Side-chain swaps in a nanobody directed at a periplasmic or secreted lipoprotein

The target, a periplasmic or secreted lipoprotein or one domain of it, had this sequence: MPKLKVLSGVDLIKLFEDFGFSVISQKGSHIKILRLHQGERQVLVFPNHKEIDKGTLKAIYRQATKYIPESELKGQFYYE

The starting nanobody, numbered sequentially rather than by an antibody scheme, was: QVQLQESGGGLVQAGGSLRLSCAASGSDVDRAIMTWYRQAPGKQREWVATMARRAPNDYASSVEGRFTLSRDNAKNTVYLQMNSLKPEDTAVYYCNLIDFYGEYWGQGTQVTVSS

Folding the sequences together gives this model.
């Protein structure tokens, strides 16, 4: 079974910036990030915690695969 | 107060070139998502091209290979170099800026391509 990495909100920001996302707002502990891809506005929201719990991290991964091919994203979230 | 000033539009023969400029104040173009849109008469505004900080420029298929984005950080200005222009490129071109605080639009500049 692939093992999920331990990631922070800051780690996710840096990770998603390499795919063209930028932080556009924060409400409480949650960060909203945005990119335009082929004219489509693509948004992700996640907590800016120092350690994101595994269930939340899996949910973020699943949402991100709507915008980023899983082959490019899996190694960022999981050890292989 | 973010303000965007487009310039460089005009009338040009098919096959010609124009360079549009979008000068920004109140926000840094190198830290924002900079986008060009266009709107032809009677049509919906359409996305043309986007420049992001840490990703390659992205272009609509109808303009890819003919239009090129560039940036001059010292002038806080983004450029759209438009080559091999076609009558179908006739539109008002709008600069759009998204930063941490909001989304902002310029007033538009008219591009007219005659056959």
């Amino acid at each position: 079974m692939p093992k999920l990495k331990v990631l922070s909100g800051v780690d996710l920001i840096k990770l998603f910036e390499d795919f063209g996302f930028s932080v556009i707002s924060q409400k409480g502990s949650h960060i909203k990030i945005l990119r335009l891809h082929q004219g489509e506005r693509q948004v992700l929201v996640f907590p800016n915690h120092k350690e994101i719990d595994k269930g939340t991290l899996k949910a973020i991964y699943r949402q991100a695969t709507k915008y980023i091919p899983e082959s490019e994203l899996k190694g960022q979230f999981y050890y292989e | 107060q973010v303000q965007l000033q487009e310039s460089g539009g005009g009338l040009v023969q098919a096959g010609g070139s124009l360079r549009l400029s979008c000068a920004a104040s109140g926000s840094d173009v190198d830290r924002a998502i900079m986008t060009w849109y266009r709107q032809a008469p009677g049509k919906q505004r359409e996305w043309v091209a986007t420049m992001a900080r840490r990703a390659p420029n992205d272009y609509a298929s109808s303009v890819e290979g003919r239009f090129t984005l560039s940036r001059d950080n010292a002038k806080n200005t983004v450029y759209l170099q438009m080559n091999s222009l076609k009558p179908e490129d006739t539109a008002v071109y709008y600069c759009n800026l998204i930063d941490f605080y909001g989304e902002y639009w310029g007033q538009g500049t008219q591009v007219t391509v005659s056959s």

Every structure and binding outcome described here was computed, not measured.

The first design combined Asp28Ile in CDR1 with Asp99Ser in CDR3. Asp28 had no stable contact with the target, and Asp99 only grazed target Ile24. The variant was predicted to bind more tightly, and both swaps were kept. Neither position gained a contact, so the interface offered no explanation.

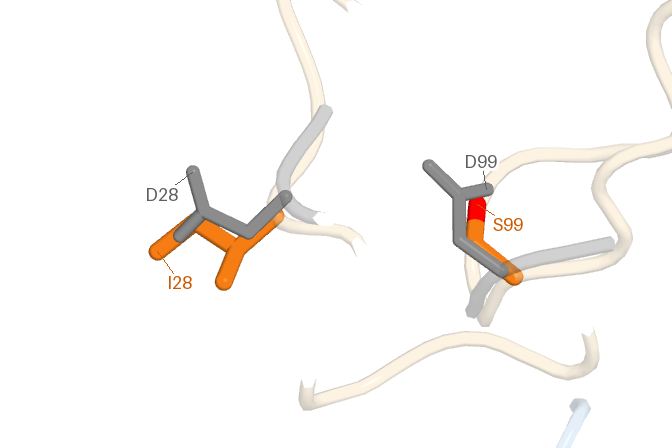
Asp99Ser and Asp28Ile, with no target residue near enough to draw; close-ups show old side chains in gray, new ones in orange and target residues in blue. The close-ups each come from a single predicted structure, whose polar contacts are dashed; the discussion ignores those that don't recur across predictions.

Arg53Lys changed a CDR2 residue that had no lasting hold on the target. The modelled binder held on about as well as the best design so far, and the swap was not adopted. Lys53 packed against target Glu17 and formed a salt bridge with it, but this exposed charge pair apparently added little.

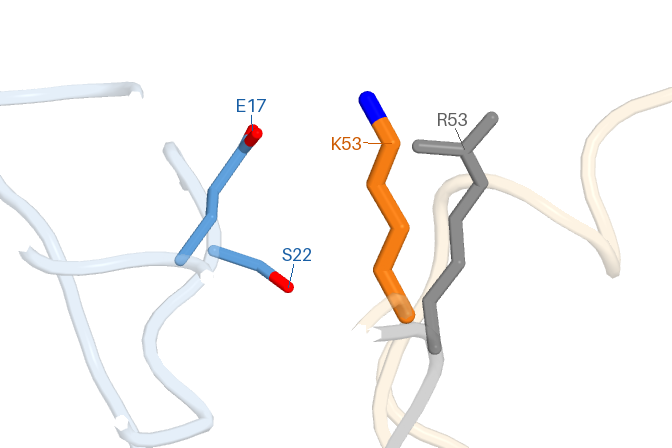
Arg53Lys beside target Glu17 and Ser22.

The next design paired Ile33Arg with Ala55Tyr. Ile33, in CDR1, had packed against target Ser22 and Leu34, and Ala55, in CDR2, against target Phe19. Predicted affinity was far lower, and the pair was dropped. No reliable bound arrangement emerged. Either larger side chain might have crowded the interface, and arginine also brought charge to a partly nonpolar site.

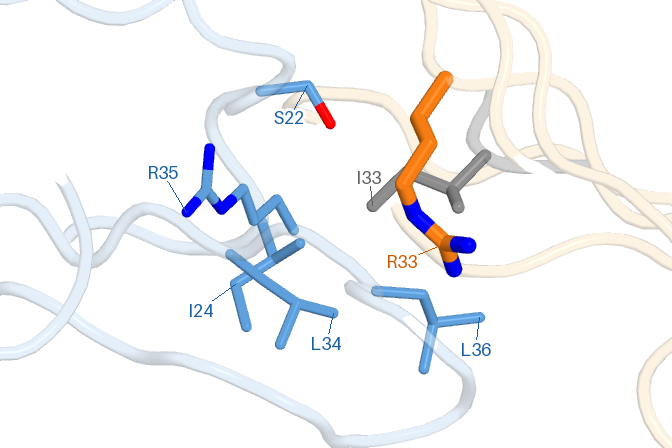
Ile33Arg with target Ser22, Ile24, Leu34, Arg35 and Leu36.

Ser99Asn and Phe100Glu altered CDR3, where Ser99 brushed target Ile24 and Phe100 lay against target Val23, Ser25 and Gln26. Predicted binding was worse, so neither was kept. Both new residues merely skimmed Ile24. Losing the ring's broad contact with this strand was the likelier cause, although the swaps were not separated.

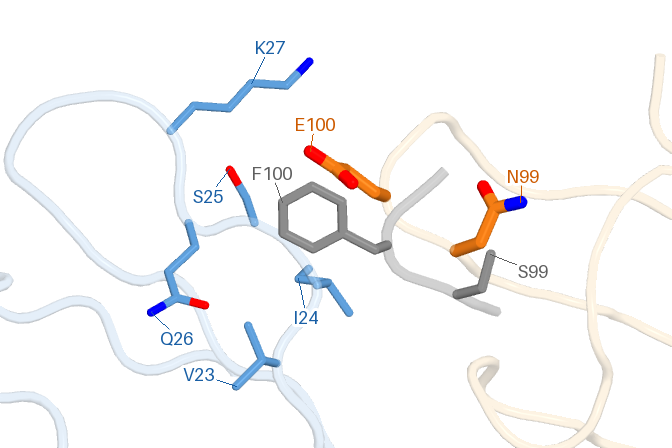
Phe100Glu and Ser99Asn near target Val23 through Lys27.

Thr50Trp replaced a CDR2 residue that rested on target Leu36. Modelling suggested a large loss of affinity, and Thr50 stayed. The variant could not be placed on the target with confidence, probably because an indole ring did not fit the space that threonine had filled.

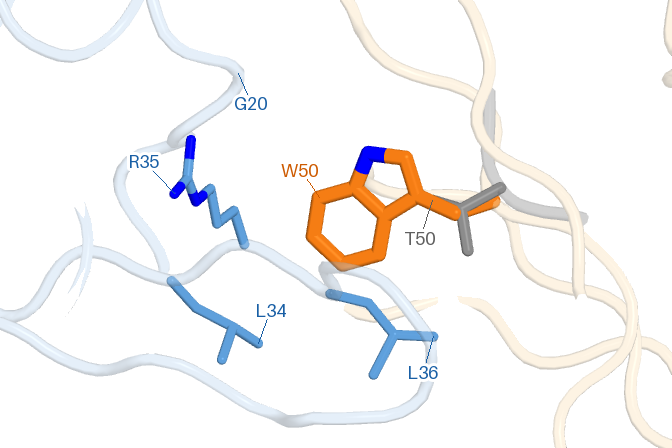
Thr50Trp with target Gly20, Leu34, Arg35 and Leu36.

Ala55Gly and Asn57Leu both fell in CDR2, where Ala55 touched target Phe19 and Asn57 made no steady contact. The pair was predicted to strengthen binding and was carried forward. Gly55 lightly touched target Glu17, Asp18 and Gly20, while Leu57 made no lasting contact. Binder Arg54 gained a hydrogen bond to the backbone of target Lys14. Glycine's flexibility may have let the loop settle against the helix, but neither swap was tested alone.

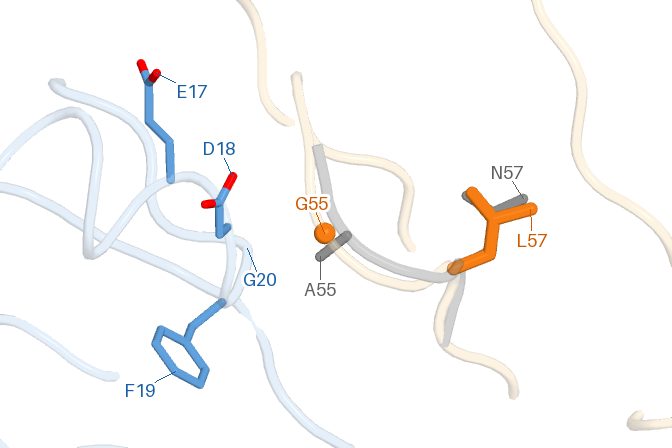
Ala55Gly and Asn57Leu near target Glu17, Asp18, Phe19 and Gly20.

Ile33Asn was then combined with Arg54Ser. Ile33 sat against target Ser22 and Leu34, while Arg54 formed salt bridges with target Glu17 and Asp18 besides its bond to Lys14. The variant was expected to bind far more loosely than the best design so far and was set aside. Asn33 hydrogen-bonded to Ser22, and Ser54 to the Glu17 backbone. These bonds seemingly could not replace the nonpolar packing and charge pairing lost together.

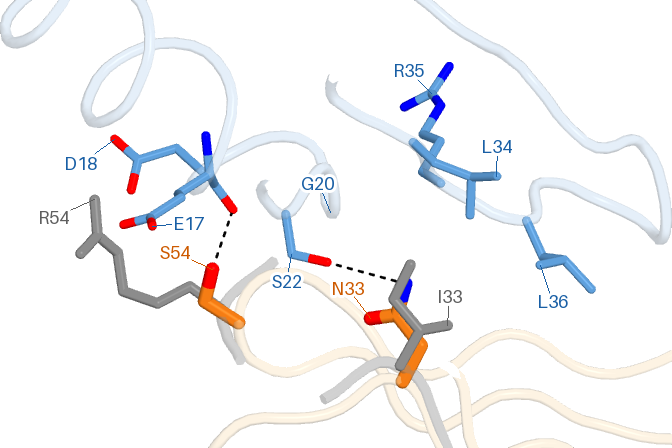
Arg54Ser and Ile33Asn among target residues including Glu17, Asp18, Ser22 and Leu34.

Ile33Pro and Arg53Gly replaced the same isoleucine and an arginine that by now formed a salt bridge with target Glu17. The modelled binder gripped much less avidly, and both were discarded. Pro33 only grazed target Ser22, and Gly53 had no stable partner. Binder Thr35 lost its packing on target Leu36, and binder Arg54 its bond to target Lys14. Either backbone change could have shifted the loops.

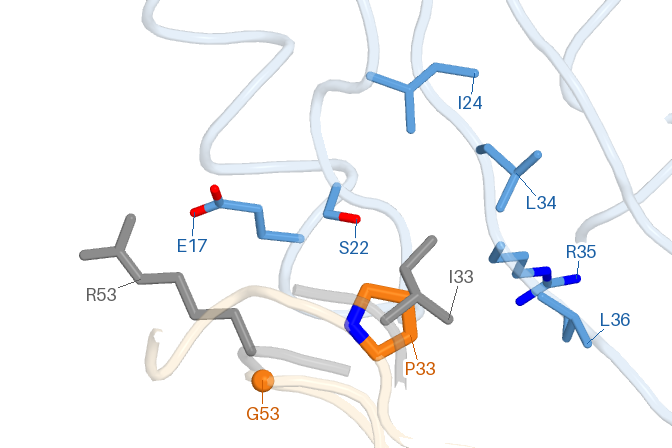
Ile33Pro and Arg53Gly among target residues including Glu17, Ser22 and Leu34.

Ile28Lys and Ser99Asp revisited two peripheral positions, the first without steady contact and the second just reaching target Ile24. Predicted affinity was about the same, and the best design so far stood. Contacts were unchanged. Since Asp99 returned without evident cost, the first design's gain may have owed more to removing Asp28, though the paired swaps left this uncertain.

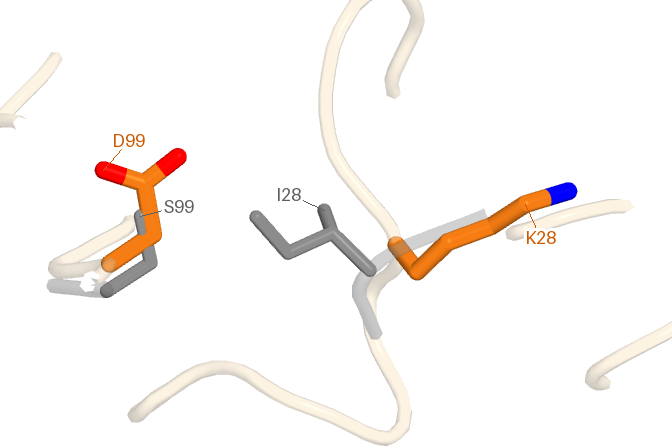
Ser99Asp and Ile28Lys, with no target residue close enough to show.

Arg31Thr shortened a CDR1 side chain that only brushed target Ser22. Predicted binding was essentially unaffected, and Arg31 remained. Threonine made the same faint contact, suggesting that the position contributed little at this stage.

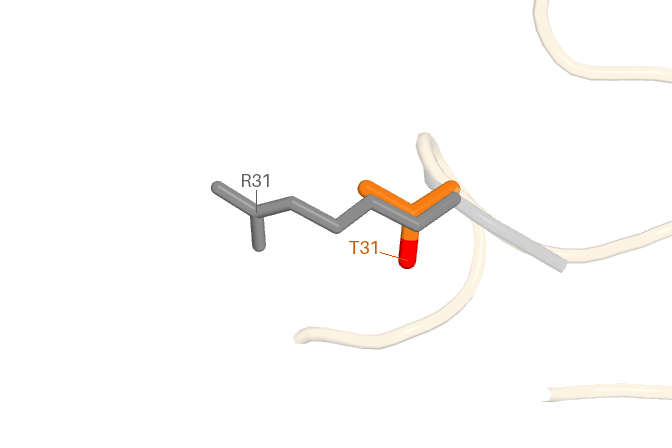
Arg31Thr, with no target residue within drawing range.

Gly55Lys was tried with Phe100Trp. Gly55 lay lightly against target Glu17, Asp18 and Gly20, and Phe100 covered target Val23 through Gln26. Modelling indicated a steep loss of affinity, so neither was retained. Lys55 formed a backbone-to-backbone hydrogen bond with Gly20, but binder Arg54 lost its bond to target Lys14, and Trp100 no longer packed on target Ile24. A displaced CDR2, a poorly seated ring or both could have been responsible.

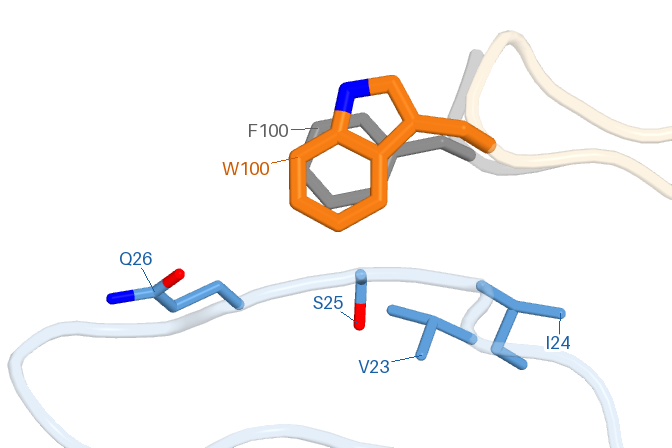
Phe100Trp against target Val23, Ile24, Ser25 and Gln26.

Ile33Val and Asp58Glu were both conservative swaps. Ile33 packed on target Ser22 and Leu34, while Asp58, in CDR2, lay against target Gln38 and hydrogen-bonded to its side chain and backbone. The pair was predicted to weaken binding and was not kept. Val33 made only glancing contacts. Glu58 kept the backbone bond but otherwise turned to target His37. Binder Tyr59 lost its backbone bond to Gln38, and binder Thr35 and Ile98 lost their packing on target Leu36 and Leu34, respectively. Side-chain length probably mattered at one or both sites.

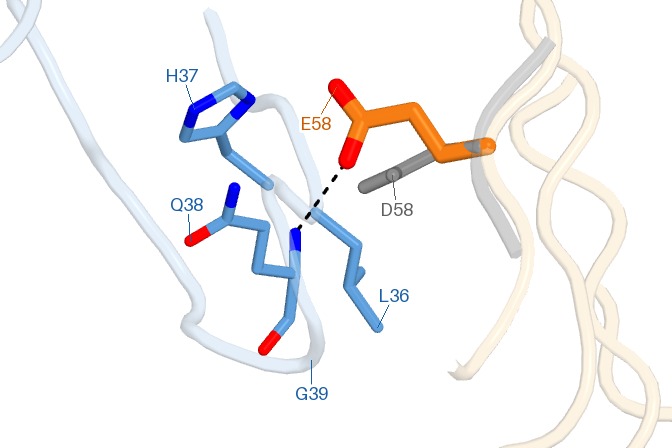
Asp58Glu with target Leu36, His37, Gln38 and Gly39.

Ile33Trp, made alone, again replaced the side chain resting on target Ser22 and Leu34. The variant was predicted to be a far looser binder, and isoleucine stayed. Trp33 spread onto target Phe21, Ile24, Arg35 and Leu36 as well. However, binder Thr35, Arg54 and Phe100 lost contacts with target Leu36, Lys14 and Gln26, respectively. The ring apparently acted as a wedge, gaining local contact at the expense of all three loops.

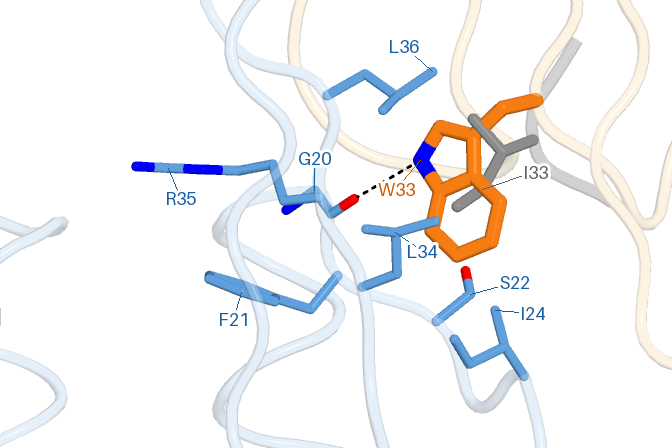
Ile33Trp among target residues including Phe21, Ser22, Ile24, Leu34 and Leu36.

Asp58His and Glu103Tyr replaced the acid bonded to target Gln38 and a CDR3 acid that formed a salt bridge with target Arg41. The computed binder engaged the target much less avidly, and the pair was abandoned. No dependable complex was obtained. Removing two polar anchors plausibly explained this, but their separate contributions remained unknown.

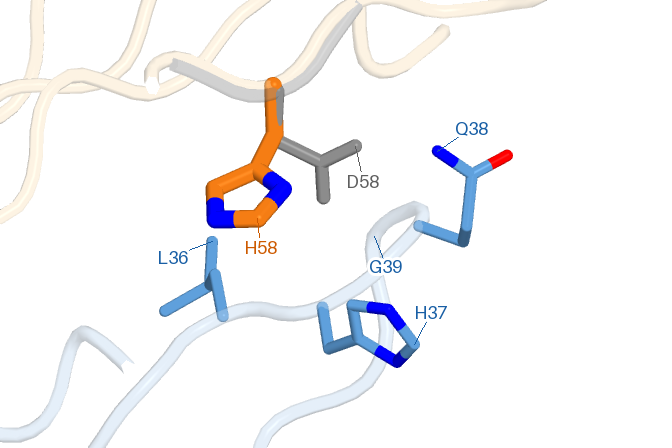
Asp58His, overlaid on the earlier design's pose, with target Leu36, His37, Gln38 and Gly39.

Arg53Phe put an aromatic ring in place of the arginine paired with target Glu17. Predicted affinity was higher, and the swap was adopted. Phe53 packed against Glu17, while binder Arg31 gained a salt bridge to that glutamate and a backbone hydrogen bond to target Ser22. The ring may have supplied packing while leaving the charge pairing to Arg31, a rearrangement not seen with lysine.

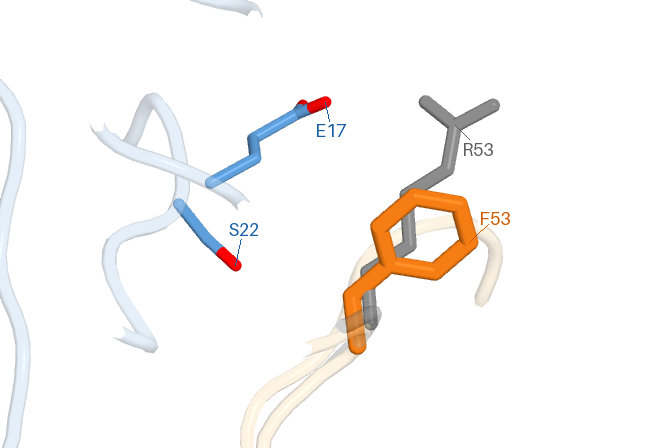
Arg53Phe beside target Glu17 and Ser22.

Thr35Ser removed a methyl group from a CDR1 residue packed against target Leu36. Predicted binding was about unchanged, and Thr35 was retained. Serine only skimmed Leu36, so this small contact was apparently dispensable.

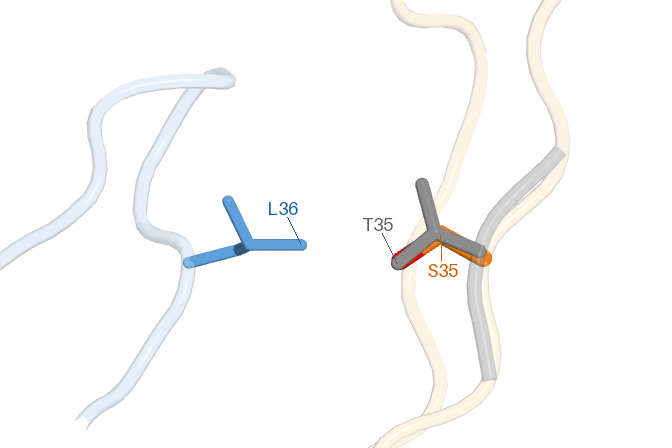
Thr35Ser next to target Leu36.

The best design overall carried Asp28Ile, Arg53Phe, Ala55Gly, Asn57Leu and Asp99Ser. Its interface was modelled with confidence, and it was predicted to bind far better than the starting nanobody.

Its sequence was: QVQLQESGGGLVQAGGSLRLSCAASGSIVDRAIMTWYRQAPGKQREWVATMAFRGPLDYASSVEGRFTLSRDNAKNTVYLQMNSLKPEDTAVYYCNLISFYGEYWGQGTQVTVSS

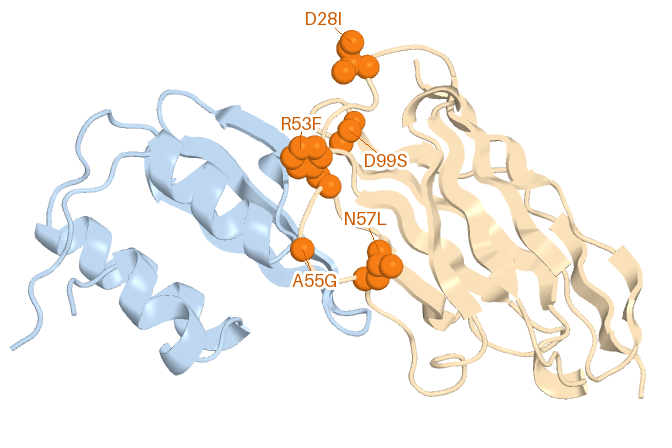
The final complex, with the target in pale blue, the binder in pale orange and side chains that differ from the start as orange spheres.

The predictions favored a close fit over the target's strands, with binder Ile33 on Ser22 and Leu34, Ile98 on Ile24 and Leu34, a compact Thr50 on Leu36, and Phe100 along Val23, Ser25 and Gln26. At the target's acidic helix, they favored binder Arg54 reaching Glu17 and Asp18, Phe53 against Glu17 with Arg31 supplying charge, and a small residue at position 55. The target's Gln38 loop was held by binder Asp58, the Tyr59 backbone and framework Trp47, while binder Glu103 paired with target Arg41. Much of this evidence came from paired swaps, and Trp47, Tyr59 and Ile98 were never varied.

Binder positions 28 and 99 tolerated varied side chains, and position 35 accepted serine. The clearest thing to avoid was tryptophan at 33 or 50. Designs that otherwise replaced Ile33, enlarged residue 55, or altered Arg54, Asp58, Phe100 or Glu103 were also predicted to bind less well, even when the new side chains made contacts of their own.